Client: My target is the bacterial large ribosomal subunit protein bL21: MEAVVRTGGKQYLIKEGDRILIEKTGSDVGTEIRFDDILMISDNKKILSDPSELKSFKVSAKVLSNDKGKKLKVFKFRRRQNSKTLNGHRQSYQTVEITSISKGKKK

My starting antibody Fv, numbered sequentially along each chain, is: VH: EVQLVESGGGLVKPGGSLRLSCAASGFTFSDYPMSWVRQTPEKRLEWVATINEKGSKTYFPDSVQGRFTISRDNAKNSLYLQMNSLRAEDTAVYYCARASALLGRLYFISWGQGTTVTVSS VL: DIVMTQTPLSLSVTPGQPASISCKSSQSLEEVQGAGGLNWYLQKPGQSPQLLIYLARFRASGVPDRFSGSGSGTDFTLKISRVEAEDVGVYYCLQSDDLPLTFGGGTKVEIK

The predicted pose of the binder on its target:
Amino acid sequence: MEAVVRTGGKQYLIKEGDRILIEKTGSDVGTEIRFDDILMISDNKKILSDPSELKSFKVSAKVLSNDKGKKLKVFKFRRRQNSKTLNGHRQSYQTVEITSISKGKKK
Amino acid sequence: EVQLVESGGGLVKPGGSLRLSCAASGFTFSDYPMSWVRQTPEKRLEWVATINEKGSKTYFPDSVQGRFTISRDNAKNSLYLQMNSLRAEDTAVYYCARASALLGRLYFISWGQGTTVTVSS
Amino acid sequence: DIVMTQTPLSLSVTPGQPASISCKSSQSLEEVQGAGGLNWYLQKPGQSPQLLIYLARFRASGVPDRFSGSGSGTDFTLKISRVEAEDVGVYYCLQSDDLPLTFGGGTKVEIK
Repeated sequence: MEAVVRTGGKQYLIKEGDRILIEKTGSDVGTEIRFDDILMISDNKKILSDPSELKSFKVSAKVLSNDKGKKLKVFKFRRRQNSKTLNGHRQSYQTVEITSISKGKKK
Repeated sequence: EVQLVESGGGLVKPGGSLRLSCAASGFTFSDYPMSWVRQTPEKRLEWVATINEKGSKTYFPDSVQGRFTISRDNAKNSLYLQMNSLRAEDTAVYYCARASALLGRLYFISWGQGTTVTVSS
Repeated sequence: DIVMTQTPLSLSVTPGQPASISCKSSQSLEEVQGAGGLNWYLQKPGQSPQLLIYLARFRASGVPDRFSGSGSGTDFTLKISRVEAEDVGVYYCLQSDDLPLTFGGGTKVEIK
């Protein structure tokens, strides 16, 4: 089972056991986090993209470490418009391991 | 049900102009990037233009850059293609397409029926 | 521009038999965490194109599981495990890895 999740303004294609580098959450190393913004779920025989069906799924991960990391590619149009930016804060990252992708009962 | 209905096609001489429209229904129009894709008489498909959800960014291949303008009116659920300085090679069926992006990659999830543009002397 | 080359240009298939269509890109398509920016469309006679496969391997909503996509880098394949009469039409690949978006030339599938 695979999923596309959005966190920190970026999208990630993930399966159970994957380790991904995401923007730092508010959670400490060793804690379980949940991805609330699920864009797609793929089973061997089904692909779900309907928001109402996606709401029944839960994607959980464990925070493994705090890192400096490489940016992951999330959006790919080559001809981006220039924008002025203020000097921003350095982004902190975390490595997380996907612990489960499962259908839960909706409350 | 999702519907995309194109209009405004016709016969025009080289150097002329046409404005295509696409009326959308059955989905939240402002949530999706929109595109125009054309099919030549030889049945080749060619991407023509894309506009983002807000209408603040547009994208074109070099073959139409500077001649075509894409716009949208989210209040009217409408997509437009202004075609200027038309050439014989612009002759095609023009499809309105609802796009979606996943992992930064576009795909066309719904297509209209198309409107025919013929550019001929 | 990335050129997409489809083979064969046409094929005739006995109903119930498998079919395979190849799409080759002039440049390697970038993997995005195990998925490529390649789509497959079917245009049935007298209809507009419809999405079959996106990100090289995911079936669009409502597409039967007899359709499958695979491949990476420069070589991509659409397979139909058992061709049915409604599968007749022209199949196109599209790369959306890099602008401009470019389609393959099409593969016509007929029933013999």

Where does it sit?

Consultant: All structures and binding effects here come from computation rather than measurement. The site is mostly strand, including target E2, V4, Q11 to L13, L39, M40, S42 and I47. In CDR-H3, heavy L102 rests against target V4, L39 and M40, while heavy L103 lies along target Q11 to L13, its backbone hydrogen-bonding to Q11. Light F58 covers target E2, L13, M40, S42 and I47, and light Q33 hydrogen-bonds to the target L13 backbone. Salt bridges join light R57 to target E2 and light E30 to target K73.

Client: Is the variant with heavy G104D and light V32I/R59Q going to bind worse?

Consultant: No, it is predicted to bind better, and becomes the running best. Heavy D104 brushes target Q11 and F75 to F77, where glycine had no steady contact, and may suit the positive charge of target K76. Light I32 still grazes target L13, light Q59 stays near target K45 and I47, and light Q33 gains a hydrogen bond to target D18. No single substitution can take the credit.

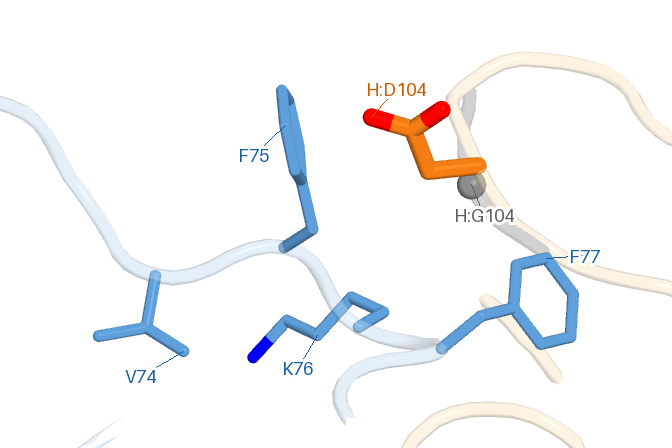
Heavy G104D beside target V74 to F77, with the old side chain gray, the new one orange and target residues blue. Throughout, dashed lines are the polar contacts of just the one model drawn; the text follows the consensus of the predictions, so the two can differ.

Client: Would adding heavy A101S be a gain or a loss?

Consultant: A predicted gain, so it carries forward. Neither alanine nor serine holds a target contact here. The hydroxyl might help shape CDR-H3 just before its leucines, but that is a guess.

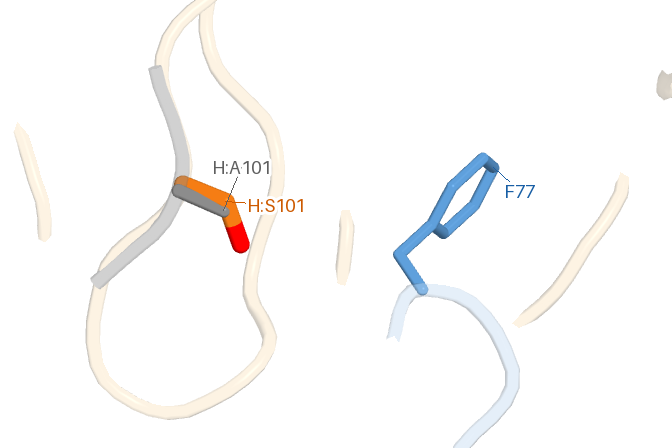
Heavy A101S near target F77.

Client: Can I order heavy Y107R with light E31D/A56T without worrying about losing binding?

Consultant: Yes, binding is expected to improve, and all three join the running best. None of these positions steadily touches the target before or after. The pose shifts, and light Q33 and F58 stop packing against target L13, so the contacts leave the gain unexplained.

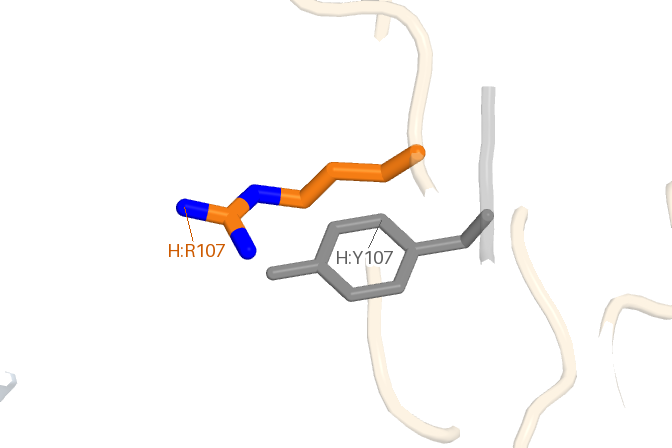
Heavy Y107R, with no target residue close enough to show.

Client: How would you describe the impact of heavy A99L with light G36L/Q59R?

Consultant: Strongly negative in the prediction, so they are dropped. The variant cannot be placed reliably on the target. Light Q59 was skimming target K45 and I47, while the other two positions made no steady contact. Leucines may crowd loops built around small residues, though the causes cannot be separated.

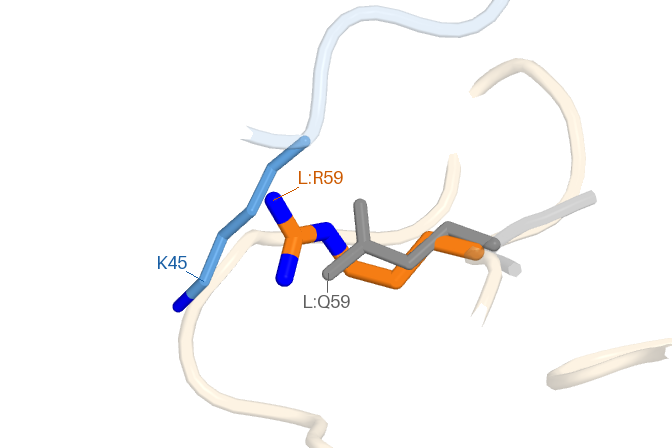
Light Q59R near target K45, overlaid on the earlier design's pose.

Client: Is heavy L103Q going to bind worse?

Consultant: Yes, far worse by prediction, with no dependable pose. The leucine nestles against target V4, Q11, Y12 and L13. Glutamine could in principle keep the backbone hydrogen bond, so the likely problem is a polar amide on a largely hydrophobic patch. Leucine stays.

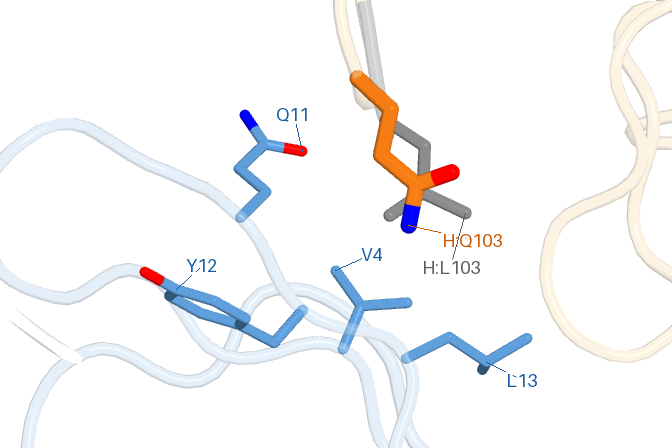
Heavy L103Q among target V4, Q11, Y12 and L13, overlaid on the earlier design's pose.

Client: Would heavy S100R with light I32G be a gain or a loss?

Consultant: Neither, as modelled, and the running best stands. Heavy R100 just reaches target S49, where serine had no steady contact. Light G32 gives up a faint touch on target L13, while light Q33 and F58 settle against that residue again. These changes may be minor or may cancel.

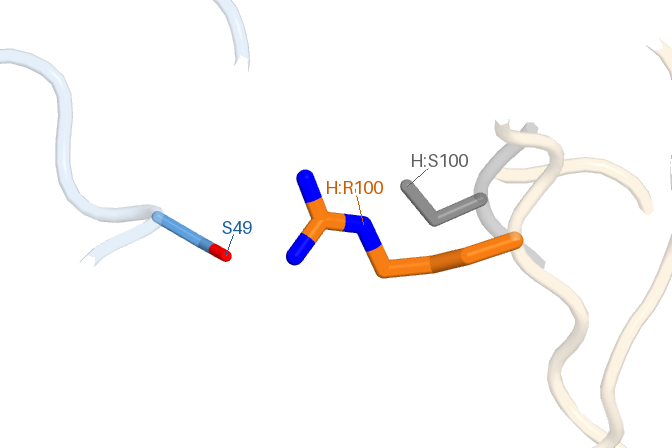
Heavy S100R near target S49.

Client: Can I order heavy Y59N with light G36S without losing binding?

Consultant: Yes, predicted binding improves, making this the running best. Neither position, in CDR-H2 and CDR-L1 respectively, has a steady target contact with either residue. An effect on loop shape is possible, but the contacts offer no explanation.

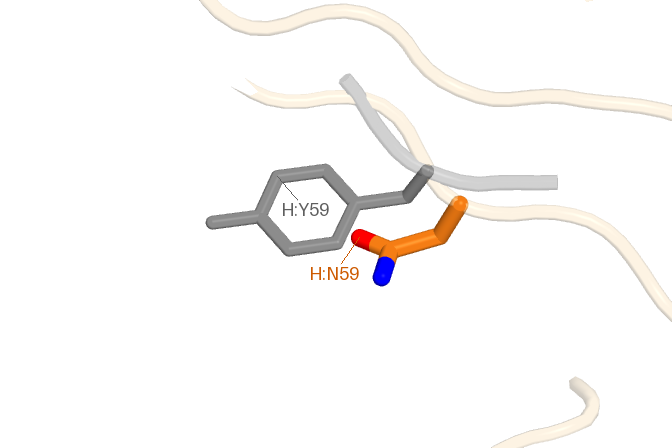
Heavy Y59N, with no target residue within drawing range.

Client: What is the impact of heavy L102I/L103I with light I32V?

Consultant: Sharply negative, the predictions say, and none is kept. Heavy I102 loses target L39. Heavy I103 retains target V4 and the backbone hydrogen bond but no longer packs along Q11 to L13. Light V32 still grazes target L13, and light Q33 and Y54 gain packing against target L13 and M40 respectively. Isoleucine branches closer to the backbone than leucine, which plausibly spoils the fit.

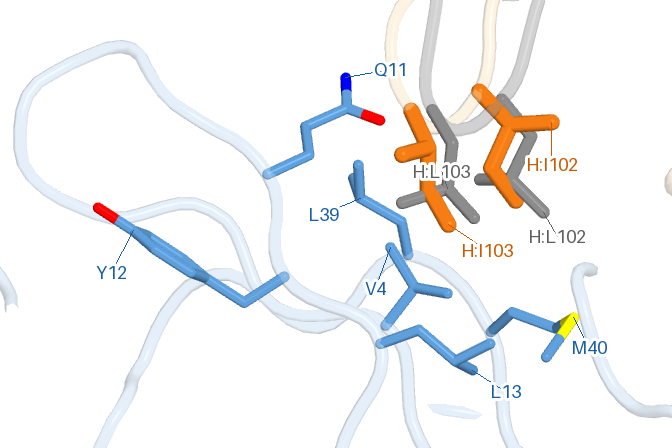
Heavy L102I/L103I against target V4, Q11 to L13, L39 and M40.

Client: Is heavy D104G with light Q33F/Y54F going to bind worse?

Consultant: Yes, it is computed to bind worse and is set aside. Light F33 trades its hydrogen bond to the target L13 backbone for packing against Y12 and L13. Light F54, in the framework, presses on target M40 and I47, which tyrosine only skimmed. Heavy 104 grazes target Q11 either way. The added packing may not repay losing the hydrogen bond or the aspartate.

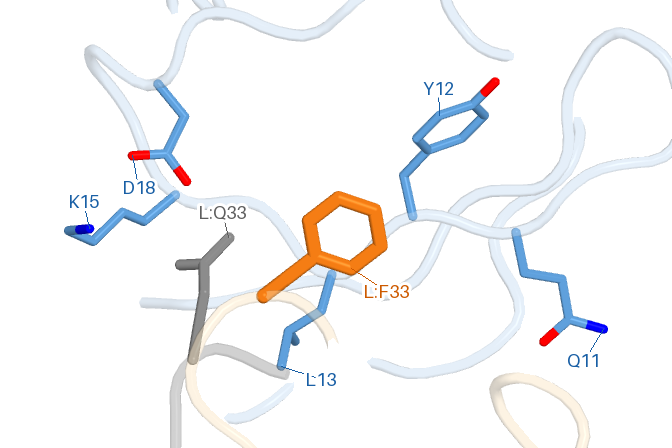
Light Q33F beside target Q11 to L13, K15 and D18.

Client: Would light I32L/Y54F be a gain or a loss?

Consultant: Neither one in the prediction, so the running best is unchanged. Light L32 brushes target L13 as isoleucine did, and light F54 again sits closer against target M40 and I47. The tyrosine hydroxyl looks dispensable, which suggests the previous loss came from the other substitutions.

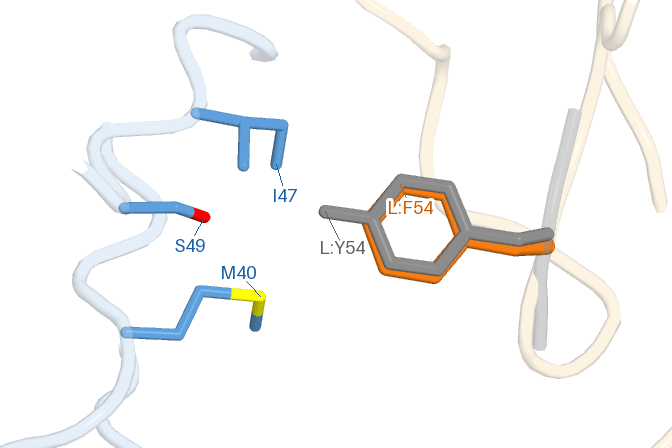
Light Y54F near target M40, I47 and S49.

Client: Can I safely order light Y54R?

Consultant: No, binding is expected to drop steeply, so tyrosine stays. Arginine lies against target I47 and hydrogen-bonds to S49, but loses tyrosine's light touch on M40. A flexible, charged side chain is probably a poor replacement for a ring beside this hydrophobic surface, even with a new hydrogen bond.

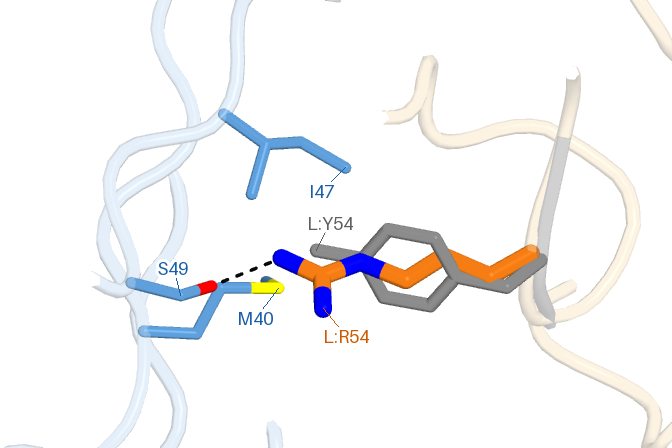
Light Y54R near target M40, I47 and S49, with the old binder overlaid on the new pose.

Client: How would you describe the impact of heavy L102I alone?

Consultant: Strongly negative, most likely, and it is not kept. Leucine spans target V4, L39 and M40. Isoleucine here holds V4 and L39 but loses M40, which light Y54 takes up. The two are isomers, so the predicted loss points to shape rather than hydrophobicity. It could account for much of the earlier drop with both isoleucines.

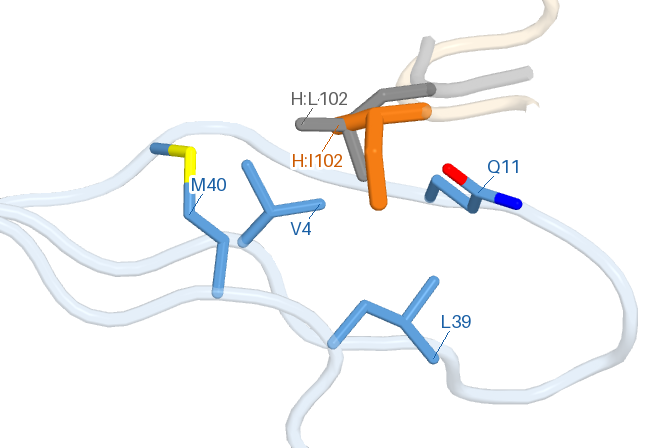
Heavy L102I among target V4, Q11, L39 and M40.

Client: Is heavy L102F with light A35Y/Y54S going to bind worse?

Consultant: Yes, much worse as modelled, with no trustworthy placement, so it is discarded. Phenylalanine may be too bulky for the leucine's spot at target V4, L39 and M40. However, light A35, which grazed target L13, also grows considerably, and light 54 loses its ring beside target M40, so the blame is uncertain.

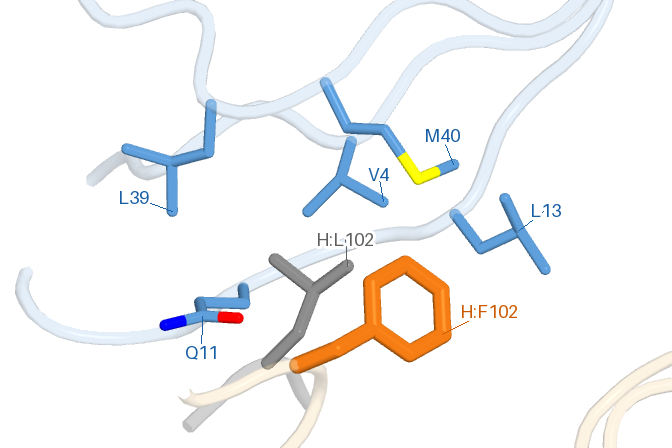
Heavy L102F among target V4, Q11, L13, L39 and M40.

Client: Would heavy L102P with light Q33N/R57N be a gain or a loss?

Consultant: A large predicted loss, and the running best stands. No convincing pose emerges, so I can only reason from the old contacts. Proline constrains CDR-H3 and lacks leucine's reach. Light N33 may be too short to hydrogen-bond to the target L13 backbone, and neutral light N57 cannot form the salt bridge with target E2.

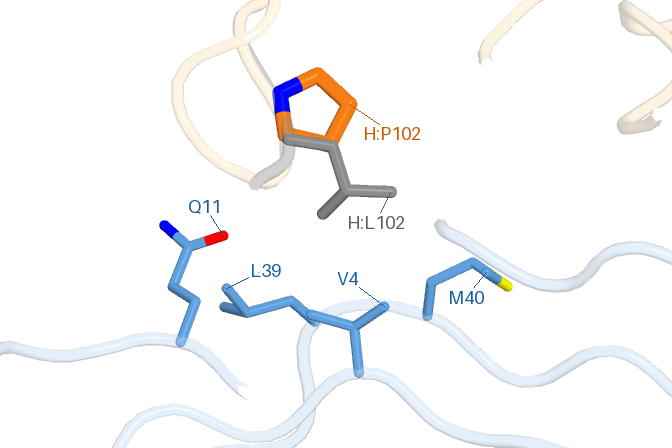
Heavy L102P near target V4, Q11, L39 and M40, overlaid on the earlier design's pose.

Client: Can I order heavy D104G with light Q59R/S96D without losing binding?

Consultant: No, predicted binding falls, so these are left out. Heavy G104 loses the slight contact with target Q11. Light R59 skims target N44 as well as K45 and I47, possibly putting like charges together, and light 96 remains out of steady contact. Light Q33 gains a hydrogen bond to target D18. Two substitutions undo parts of the first variant, which supports heavy D104 or light Q59 without isolating either.

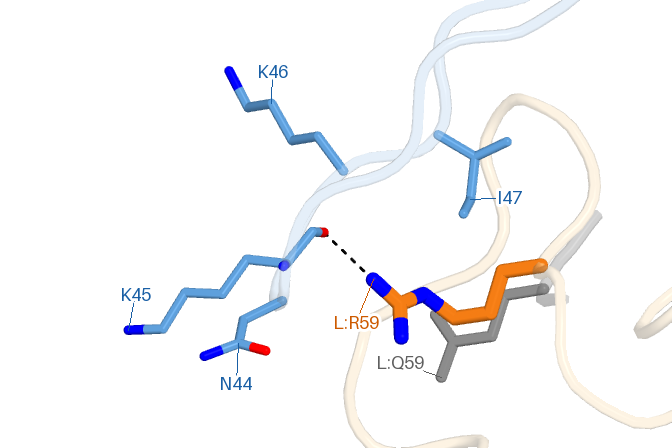
Light Q59R beside target N44 to I47.

Client: What is the impact of heavy L102I with light I32V/F58I?

Consultant: Very negative by prediction, with the pose unresolved, and none carries forward. Light I32 only grazed target L13, but light F58 covered target M40, S42 and I47, which isoleucine may be too small to span. Heavy L102I already does badly alone, so the ring's own worth remains unclear.

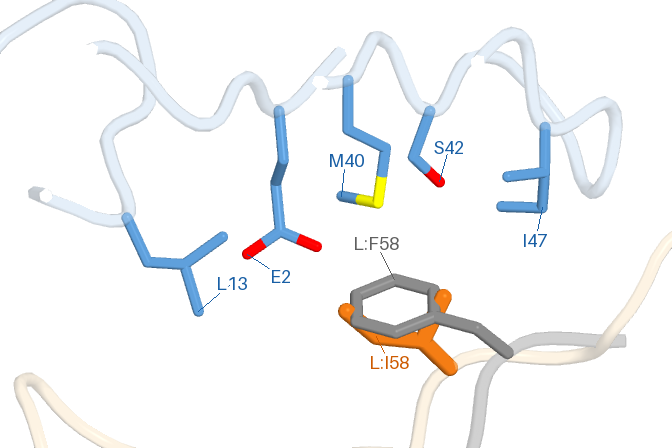
Light F58I near target E2, L13, M40, S42 and I47.

Client: Is heavy L103A with light A35F/Y54H going to bind worse?

Consultant: Yes, it is predicted to bind far worse and cannot be positioned with confidence. Alanine removes most of the side chain that lay against target V4 and Q11 to L13. Light F35 adds bulk near target L13, and light H54 is more polar beside target M40 and I47. Any could contribute.

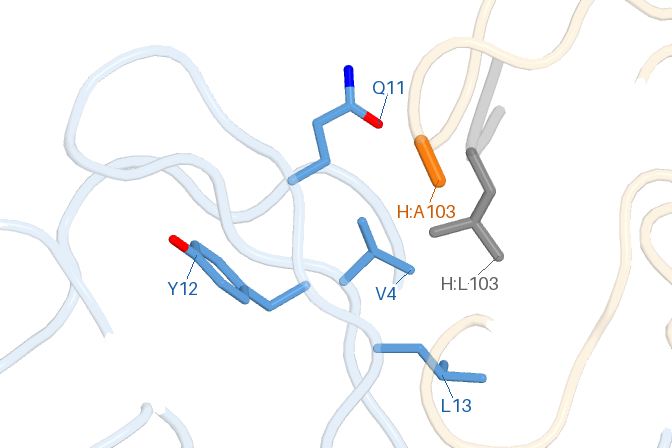
Heavy L103A among target V4, Q11, Y12 and L13, overlaid on the earlier design's pose.

Client: Which design comes out best overall?

Consultant: The one carrying heavy Y59N/A101S/G104D/Y107R and light E31D/V32I/G36S/A56T/R59Q: VH: EVQLVESGGGLVKPGGSLRLSCAASGFTFSDYPMSWVRQTPEKRLEWVATINEKGSKTNFPDSVQGRFTISRDNAKNSLYLQMNSLRAEDTAVYYCARASSLLDRLRFISWGQGTTVTVSS VL: DIVMTQTPLSLSVTPGQPASISCKSSQSLEDIQGASGLNWYLQKPGQSPQLLIYLTRFQASGVPDRFSGSGSGTDFTLKISRVEAEDVGVYYCLQSDDLPLTFGGGTKVEIK

It is predicted to bind far better than the start, with moderate confidence in its interface.

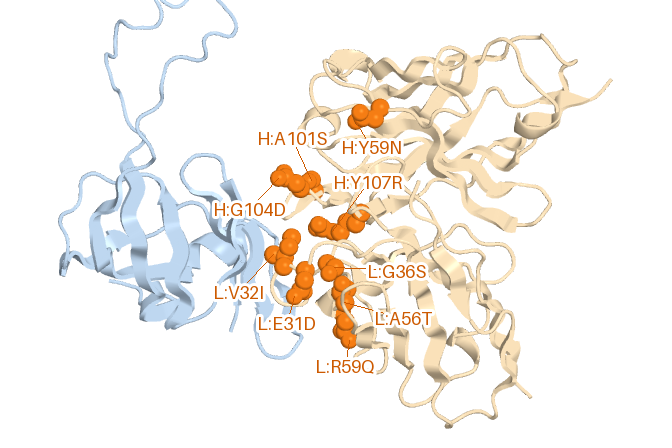
The final complex, with the target pale blue, the binder pale orange and side chains that differ from the start as orange spheres.

Client: So what does this target want from a binder?

Consultant: The predictions favor leucine at heavy 102, against target V4, L39 and M40, and at heavy 103, against target V4 and Q11 to L13 with a backbone hydrogen bond. Around them, the best design keeps light Q33 for the target L13 backbone, positively charged light R57 for target E2, and aromatic light F58 over target M40, S42 and I47, though none of those three is tested alone. Light 54 appears to want tyrosine or phenylalanine.

The predicted gains come from positions with little or no target contact, while those anchors stay in place. The clearest things to avoid are isoleucine at heavy 102, polar glutamine at heavy 103 and arginine at light 54. Bulky residues at heavy 99 and light 35 or 36 are also suspect, but only from combined substitutions.